How can a small protein grip a surface that mixes exposed backbone, greasy side chains and charges of both signs? This site on a PqqD family protein, built from strands, loops and helices, presents all three.

Target sequence: MSNIKVDRKGIVMIFIKDKDTEYRIDKEEFGCSIRGKGVYIEGNATVYTILEMYSNTKSVEKVVLGLKEQEEFFESDIMEMLDSVSRQFQDAGVFEEFCLAIKEFHDRNH

Starting minibinder, 80 residues: DEAAEYDFLVRHRDDRAAVRAYLQSLGFRVESEDMLDPVIAITRAPVIGKDPESLAAWNSAARRVRLMRAIRERLDEYAQ

Here is the predicted structure of the unmutated complex.
Amino acid sequence: MSNIKVDRKGIVMIFIKDKDTEYRIDKEEFGCSIRGKGVYIEGNATVYTILEMYSNTKSVEKVVLGLKEQEEFFESDIMEMLDSVSRQFQDAGVFEEFCLAIKEFHDRNH
Amino acid sequence: DEAAEYDFLVRHRDDRAAVRAYLQSLGFRVESEDMLDPVIAITRAPVIGKDPESLAAWNSAARRVRLMRAIRERLDEYAQ
Repeated sequence: MSNIKVDRKGIVMIFIKDKDTEYRIDKEEFGCSIRGKGVYIEGNATVYTILEMYSNTKSVEKVVLGLKEQEEFFESDIMEMLDSVSRQFQDAGVFEEFCLAIKEFHDRNH
Repeated sequence: DEAAEYDFLVRHRDDRAAVRAYLQSLGFRVESEDMLDPVIAITRAPVIGKDPESLAAWNSAARRVRLMRAIRERLDEYAQ
């Protein structure tokens, strides 16, 4: 089932538990805002889409498949995008399990 | 001017007493030190998914207003 929730103000949000931290991701006009682990992060629309798909599937493979269907990109372009997002999350100290899963998927499919 | 308010908080984010005093001057009830943590986190908000448009949005007055409103929302949530 989708993890998408809407509060009383109409704010669309999703929640992702990654390791021992629960992240709240609010949909924004510019993309998204992310709260958790003592940080506040902004992401673009692509970041929101990636996190929404991951929240629903908890599978990097399914995120890649979903992006191929929605964005009509070649898999190599999607992997470059996921590697870039993963590096930025890692630099921010967030989404440790997701970042590891992206690396493992990339290593398995290089 | 919400952009100016945000800029003040960014400028003084390492001085918790200054942040507290400033928030109180804006009318917020800052009853505990842990109320400052989400405020300070928002003053350091990184942007992920960088592209030319994202970089422009990072420095815009509209973004500063948006982030100040996020701060107000967090403080309101804390105060209930």

All structures and outcomes here come from comparing computed models, not from measurements.

At the start, the binder's helix 3 lies against target Val39 and Tyr40, and the following loop pairs its backbone with target Glu42 and Asn44. Binder helix 5 forms salt bridges to target Glu42 and Arg35. Each step mutates the working design, the best so far.

## Step 1: K50R

Problem: In which direction does K50R push predicted binding?

Solution: Downward. Lys50, in the binder's loop, only grazes target Gln88. Arginine keeps the charge, yet the variant has no reliable placement on the target, and the contacts do not explain why.

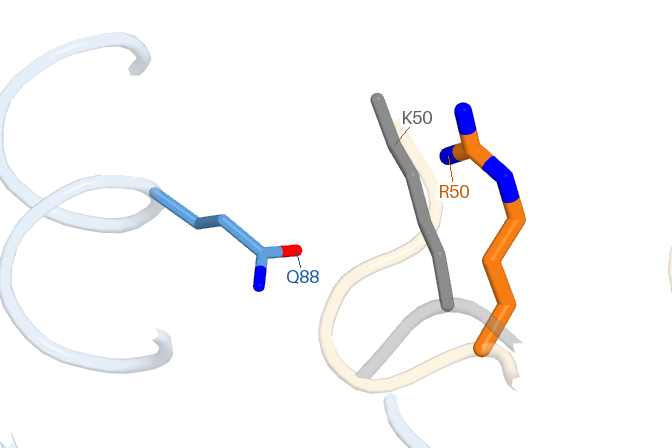
K50R near target Gln88, with the old side chain gray, the new one orange and target residues blue. Throughout, dashed lines are the polar contacts of just the one model drawn; the text counts only contacts that most of the models share.

## Step 2: S54A

Problem: Is complex formation predicted to be favoured or disfavoured by S54A?

Solution: Disfavoured. Binder Ser54, in helix 4, has no lasting target contact, yet without its hydroxyl the docking becomes uncertain. Any cause is probably indirect.

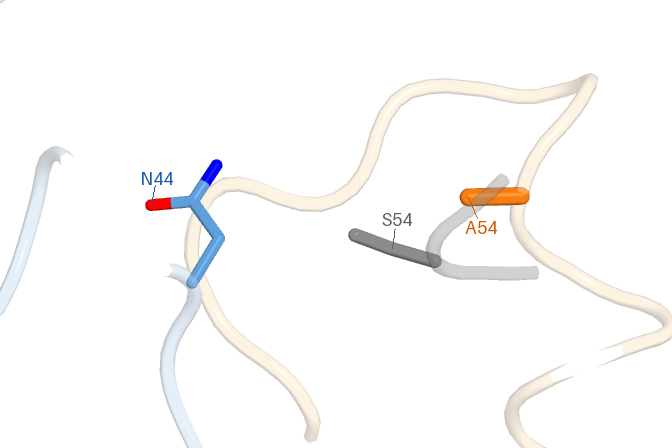
S54A with target Asn44.

## Step 3: A41D

Problem: What is the net effect of A41D on modelled binding?

Solution: A net loss. Binder Ala41, in helix 3, rests against target Val39. Aspartate yields no dependable complex, perhaps because a charge is costly beside that nonpolar side chain.

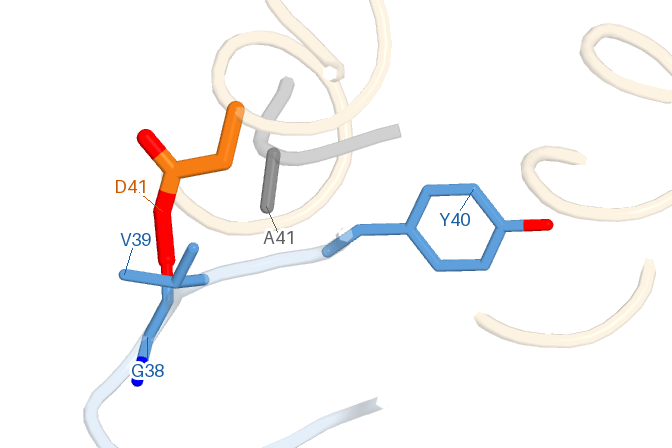
A41D with target Gly38, Val39 and Tyr40.

## Step 4: A41E, P46A, I48Q

Problem: Which way do A41E, P46A and I48Q move predicted binding?

Solution: Sharply downward. Binder Ala41 meets target Val39, while Pro46 and Ile48 cover target Ile41, with Ile48 also reaching Gln88 and Phe89. The variant finds no settled position. Polar replacements and a looser loop could both contribute.

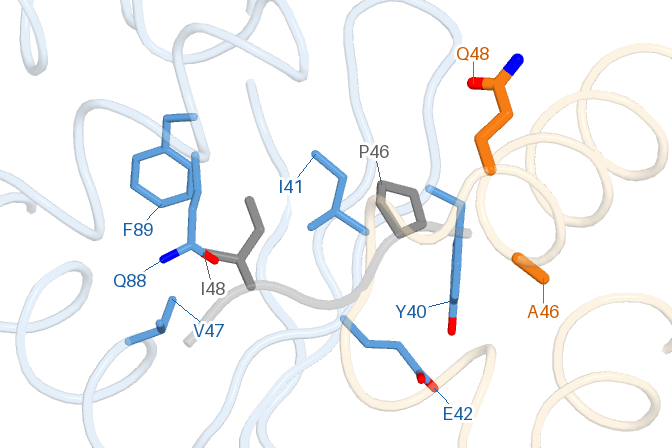
I48Q and P46A overlaid on the earlier pose, near target Ile41, Gln88 and Phe89.

## Step 5: A41V, R63I, E77M

Problem: Do A41V, R63I and E77M favour or disfavour the modelled complex?

Solution: They strongly disfavour it. Binder Arg63 and Glu77 form salt bridges with target Glu42 and Arg35, respectively, which nonpolar replacements cannot do. Valine also adds bulk beside target Val39. No clear binding mode emerges, and the effects cannot be separated.

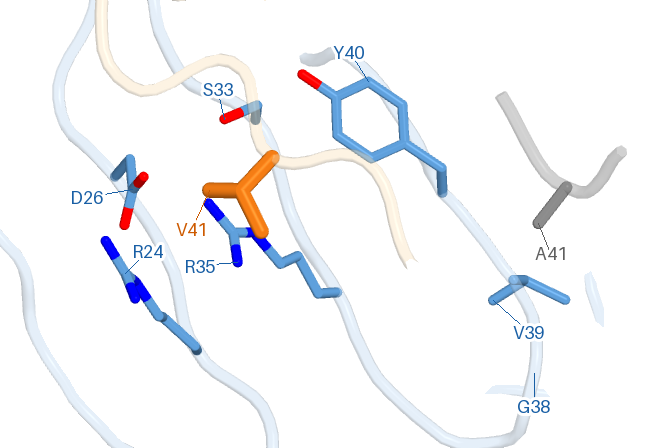
A41V overlaid on the earlier pose, with target Gly38, Val39 and Tyr40.

## Step 6: I42L, A45Q, R66K

Problem: What net effect is expected from I42L, A45Q and R66K?

Solution: A loss in predicted binding. Binder Ile42 and Ala45 lean on target Tyr40, and binder Arg66 lies against target Phe30 while pairing with Glu42. The variant's placement is doubtful, suggesting that side-chain shape matters even with charge preserved.

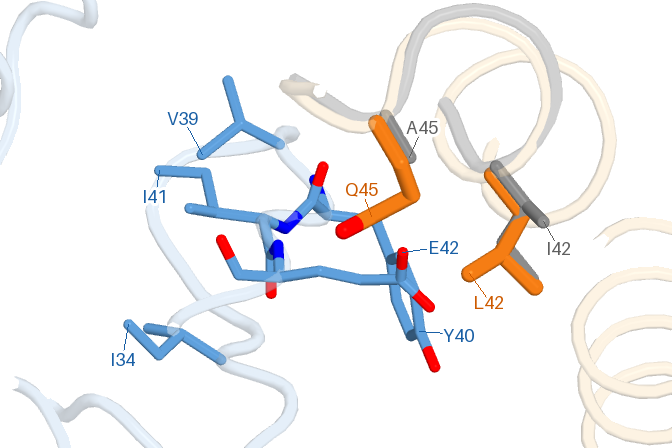
A45Q and I42L overlaid on the earlier pose, around target Tyr40.

## Step 7: A41M, L67M, E77I

Problem: Where do A41M, L67M and E77I push computed binding?

Solution: Far downward. Binder Leu67 only skims target Tyr40 and Glu42, so crowding at target Val39 or losing the bridge to target Arg35 seems a likelier cause. No trustworthy complex is available to check.

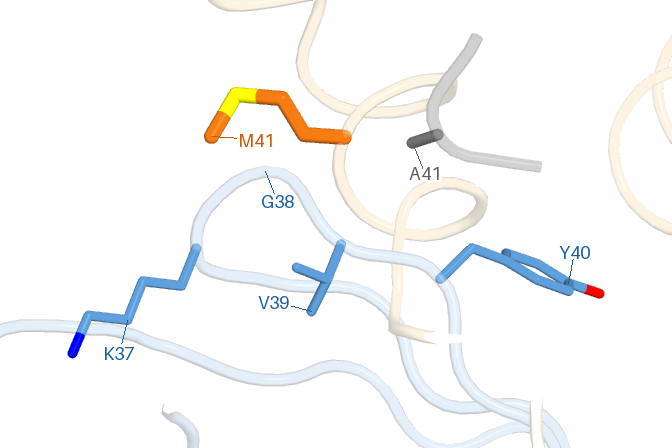
A41M overlaid on the earlier pose, near target Gly38 and Val39.

## Step 8: E77N

Problem: Is the predicted complex favoured or disfavoured by E77N?

Solution: Strongly disfavoured. Asparagine is polar but shorter than glutamate and neutral, and the binder no longer docks convincingly. This lone mutation suggests that the salt bridge from binder Glu77 to target Arg35 matters.

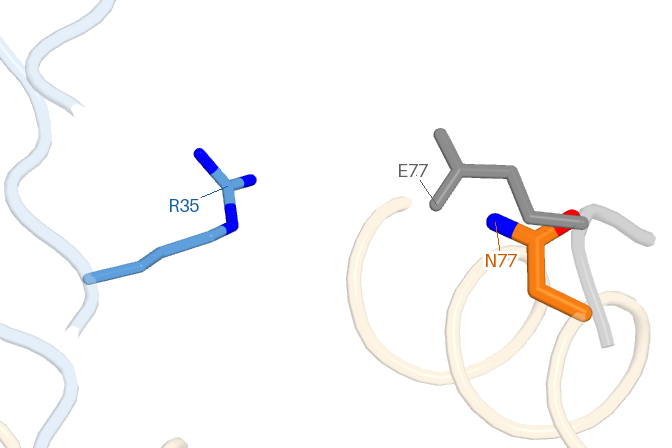
E77N with target Arg35.

## Step 9: K50Q, L67H, E73F

Problem: What is the net result of K50Q, L67H and E73F?

Solution: A loss in modelled binding. Binder Lys50 and Leu67 touch the target only lightly, and Glu73 has no steady partner. The variant's position is unresolved, and these marginal contacts offer no explanation.

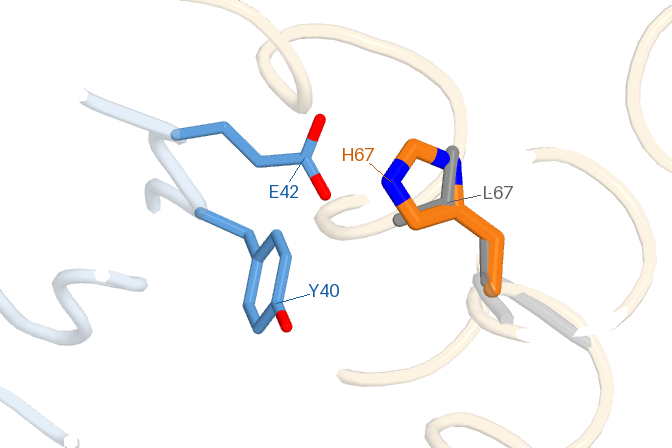
L67H overlaid on the earlier pose, with target Tyr40 and Glu42.

## Step 10: D51E, L67I, A70R

Problem: In which direction do D51E, L67I and A70R send predicted binding?

Solution: Steeply downward. Binder Asp51 brushes target Asn44, while binder Leu67 and Ala70 brush target Tyr40. Added length or altered branching may fit poorly, but without a reliable complex no single mutation can be blamed.

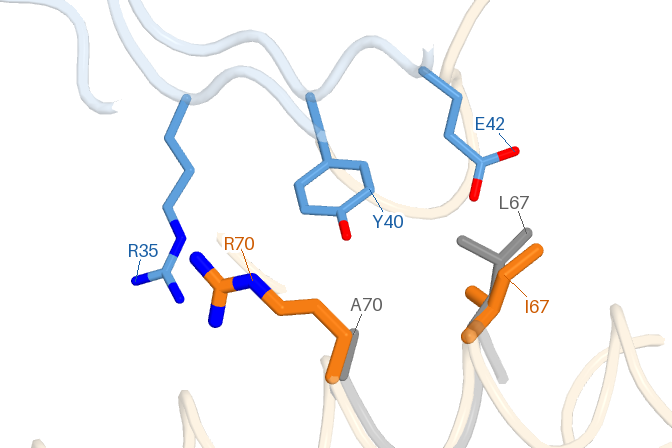
A70R and L67I overlaid on the earlier pose, with target Arg35, Tyr40 and Glu42.

## Step 11: P46A, I48L, R63K

Problem: Do P46A, I48L and R63K favour or disfavour computed association?

Solution: They heavily disfavour it. Binder Pro46 and Ile48 cover target Ile41 and hydrogen-bond to the backbone of target Glu42, whose side chain pairs with binder Arg63. The variant cannot be placed with confidence, so this patch may need precise geometry.

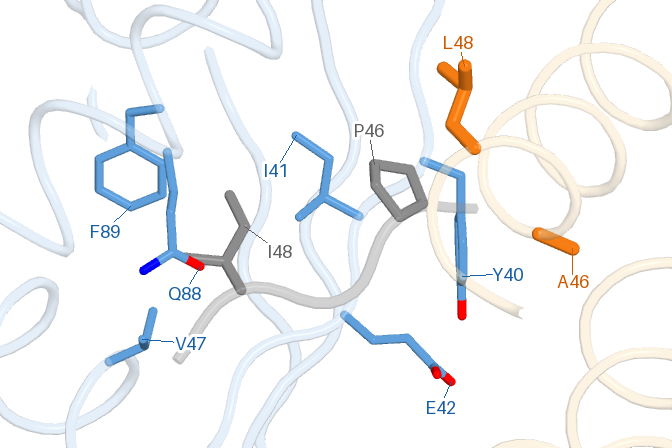
I48L and P46A overlaid on the earlier pose, near target Ile41, Glu42 and Phe89.

## Step 12: E77L

Problem: What is the net effect of E77L?

Solution: A loss in predicted binding. Leucine cannot form a salt bridge with target Arg35, and the docking is again uncertain. As with asparagine, the missing negative charge is the likely cause. The starting sequence remains the working design.

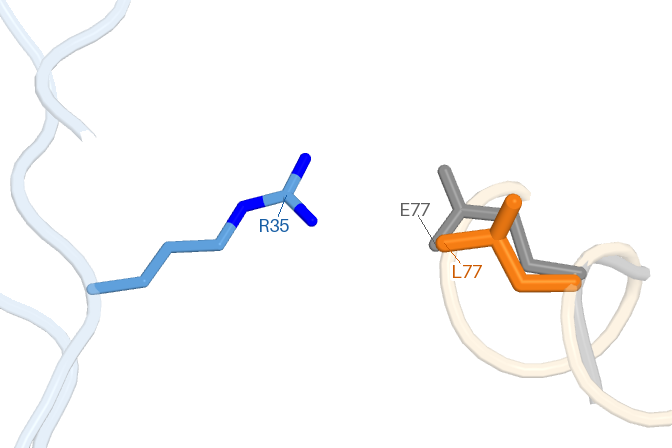
E77L overlaid on the earlier pose, with target Arg35.

## Step 13: P38D, K50R, P52A

Problem: Which way do P38D, K50R and P52A push modelled binding?

Solution: Sharply upward, and all three enter the working design. In helix 3, binder Pro38 has no steady contact, whereas Asp38 hydrogen-bonds to the backbone of target Gly38. Binder Arg50 now lies against target Met81, while position 52, in helix 4, still has no regular partner.

Elsewhere, binder Ala41 settles against target Gly38, binder Ala70 meets target Tyr40, and binder Glu77 gains a salt bridge with target Arg24. Binder Arg74 loses contact with the like-charged target Arg35. The new hydrogen bond may anchor helix 3, but no mutation can be credited individually, and K50R alone lowers predicted binding in step 1.

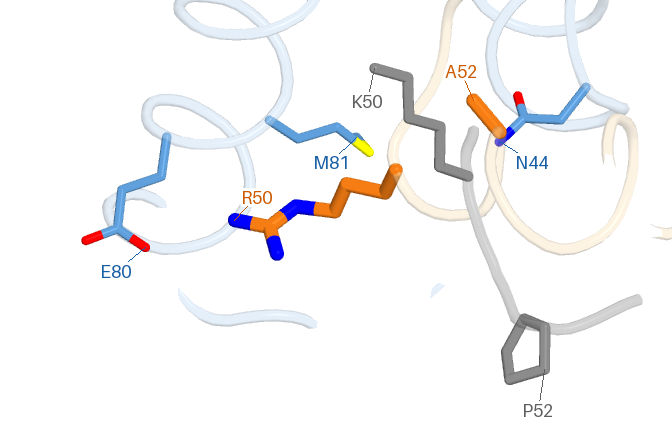
K50R and P52A with target Asn44, Glu80 and Met81, the old binder overlaid on the new pose.

## Step 14: D37S, A45L, W58M

Problem: Is the modelled complex favoured or disfavoured by D37S, A45L and W58M?

Solution: Greatly disfavoured. Binder Ala45 and Trp58 rest on target Tyr40 and Phe30, respectively, and binder Asp37 grazes target Gly38. The variant has no dependable placement. Leucine may crowd one ring, and methionine may cover the other less well.

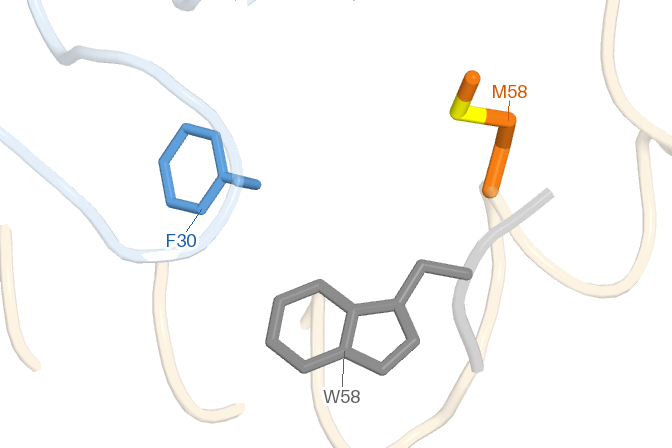
W58M overlaid on the earlier pose, with target Phe30.

## Step 15: D34Y, D37S, V47Y

Problem: What net change follows from D34Y, D37S and V47Y?

Solution: A large loss in predicted binding. Light touches become packing, for binder Tyr34 against target Lys37 and binder Tyr47 against target Glu42, Gly43 and Asn44. Binder Ser37 still only skims target Gly38. However, binder Ala70 loses target Tyr40, and binder Glu77 loses target Arg24. The bulky rings may gain local contact at the expense of helix 5.

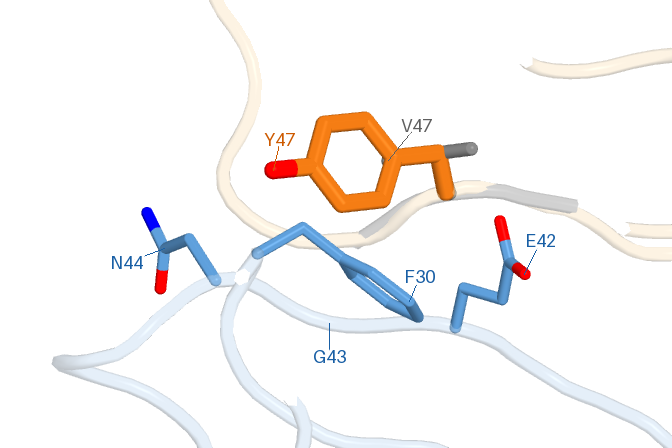
V47Y with target Phe30, Glu42, Gly43 and Asn44.

## Step 16: E73D

Problem: Where does E73D push predicted binding?

Solution: Nowhere much, so it is not kept. The shorter acid gives up a faint contact with target Arg35. Binder Glu77 gains a bridge to that arginine, but binder Arg74 brings a like charge close, and binder Ala70 leaves target Tyr40. These shifts may cancel.

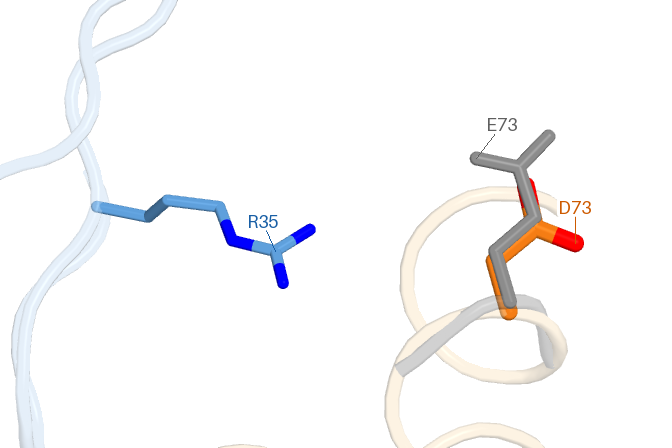
E73D with target Arg35.

## Step 17: A70R

Problem: Is complex formation expected to be favoured or disfavoured by A70R?

Solution: Favoured, and it joins the working design. Binder Ala70 simply rests on target Tyr40, whereas arginine hydrogen-bonds to it and reaches target Glu28 for a salt bridge. Binder Glu77 trades target Arg24 for Arg35, which binder Arg74 again touches despite their like charges. The new arginine's reach and charge plausibly explain the gain. In step 10, the same mutation has different companions and a different background.

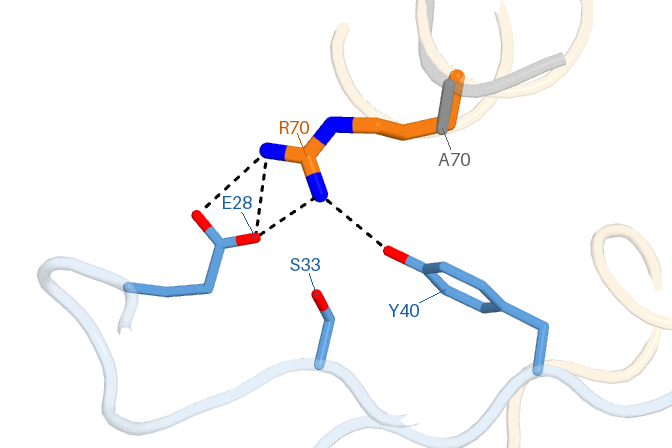
A70R with target Glu28, Ser33 and Tyr40.

## Step 18: R50H

Problem: What is the net effect of R50H on computed binding?

Solution: Essentially none, so arginine stays. In the current working design, binder Arg50 only brushes target Asn44. Histidine sits more snugly against it, with no evident benefit.

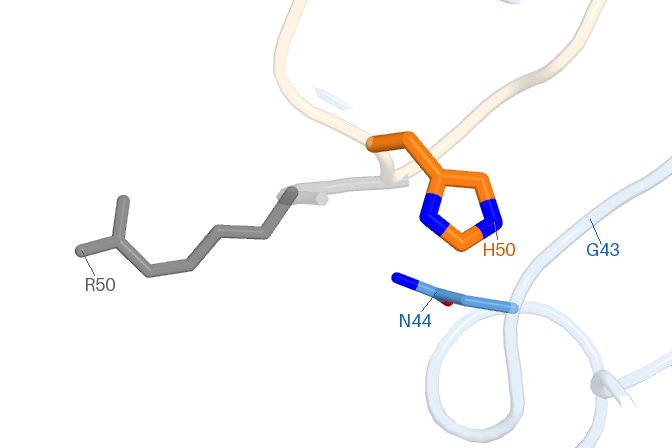
R50H with target Gly43 and Asn44, the old binder overlaid on the new pose.

## What the target wants

The best design carries P38D, K50R, P52A and A70R. Its interface is confidently modelled, and its predicted binding is far better than at the start.

Final sequence: DEAAEYDFLVRHRDDRAAVRAYLQSLGFRVESEDMLDDVIAITRAPVIGRDAESLAAWNSAARRVRLMRRIRERLDEYAQ

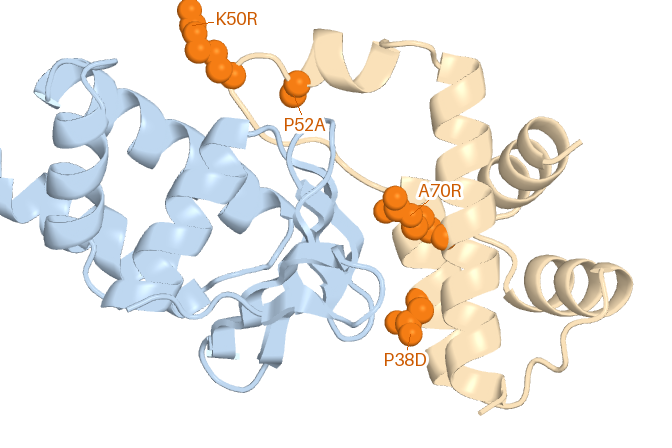
The final complex, with the target pale blue, the binder pale orange and the mutated side chains as orange spheres.

The predictions favour a binder loop that pairs with the backbone of target Glu42 and Asn44, using rigid Pro46 and branched, nonpolar Ile48 to cover target Ile41. Binder Ile48 also reaches target Val47, Gln88 and Phe89. Along target Gly38 to Tyr40, they favour a hydrogen-bond acceptor at binder position 38, small alanines at 41 and 45, and isoleucine at 42, although most of this evidence comes from combined mutations.

On helix 5, they favour long, complementary charges: binder Arg63 and Arg66 for target Glu42, Arg70 for target Glu28, and Glu77 for target Arg35. They argue against neutralising binder Glu77, placing an acid at binder position 41, or adding bulk merely to make more contact.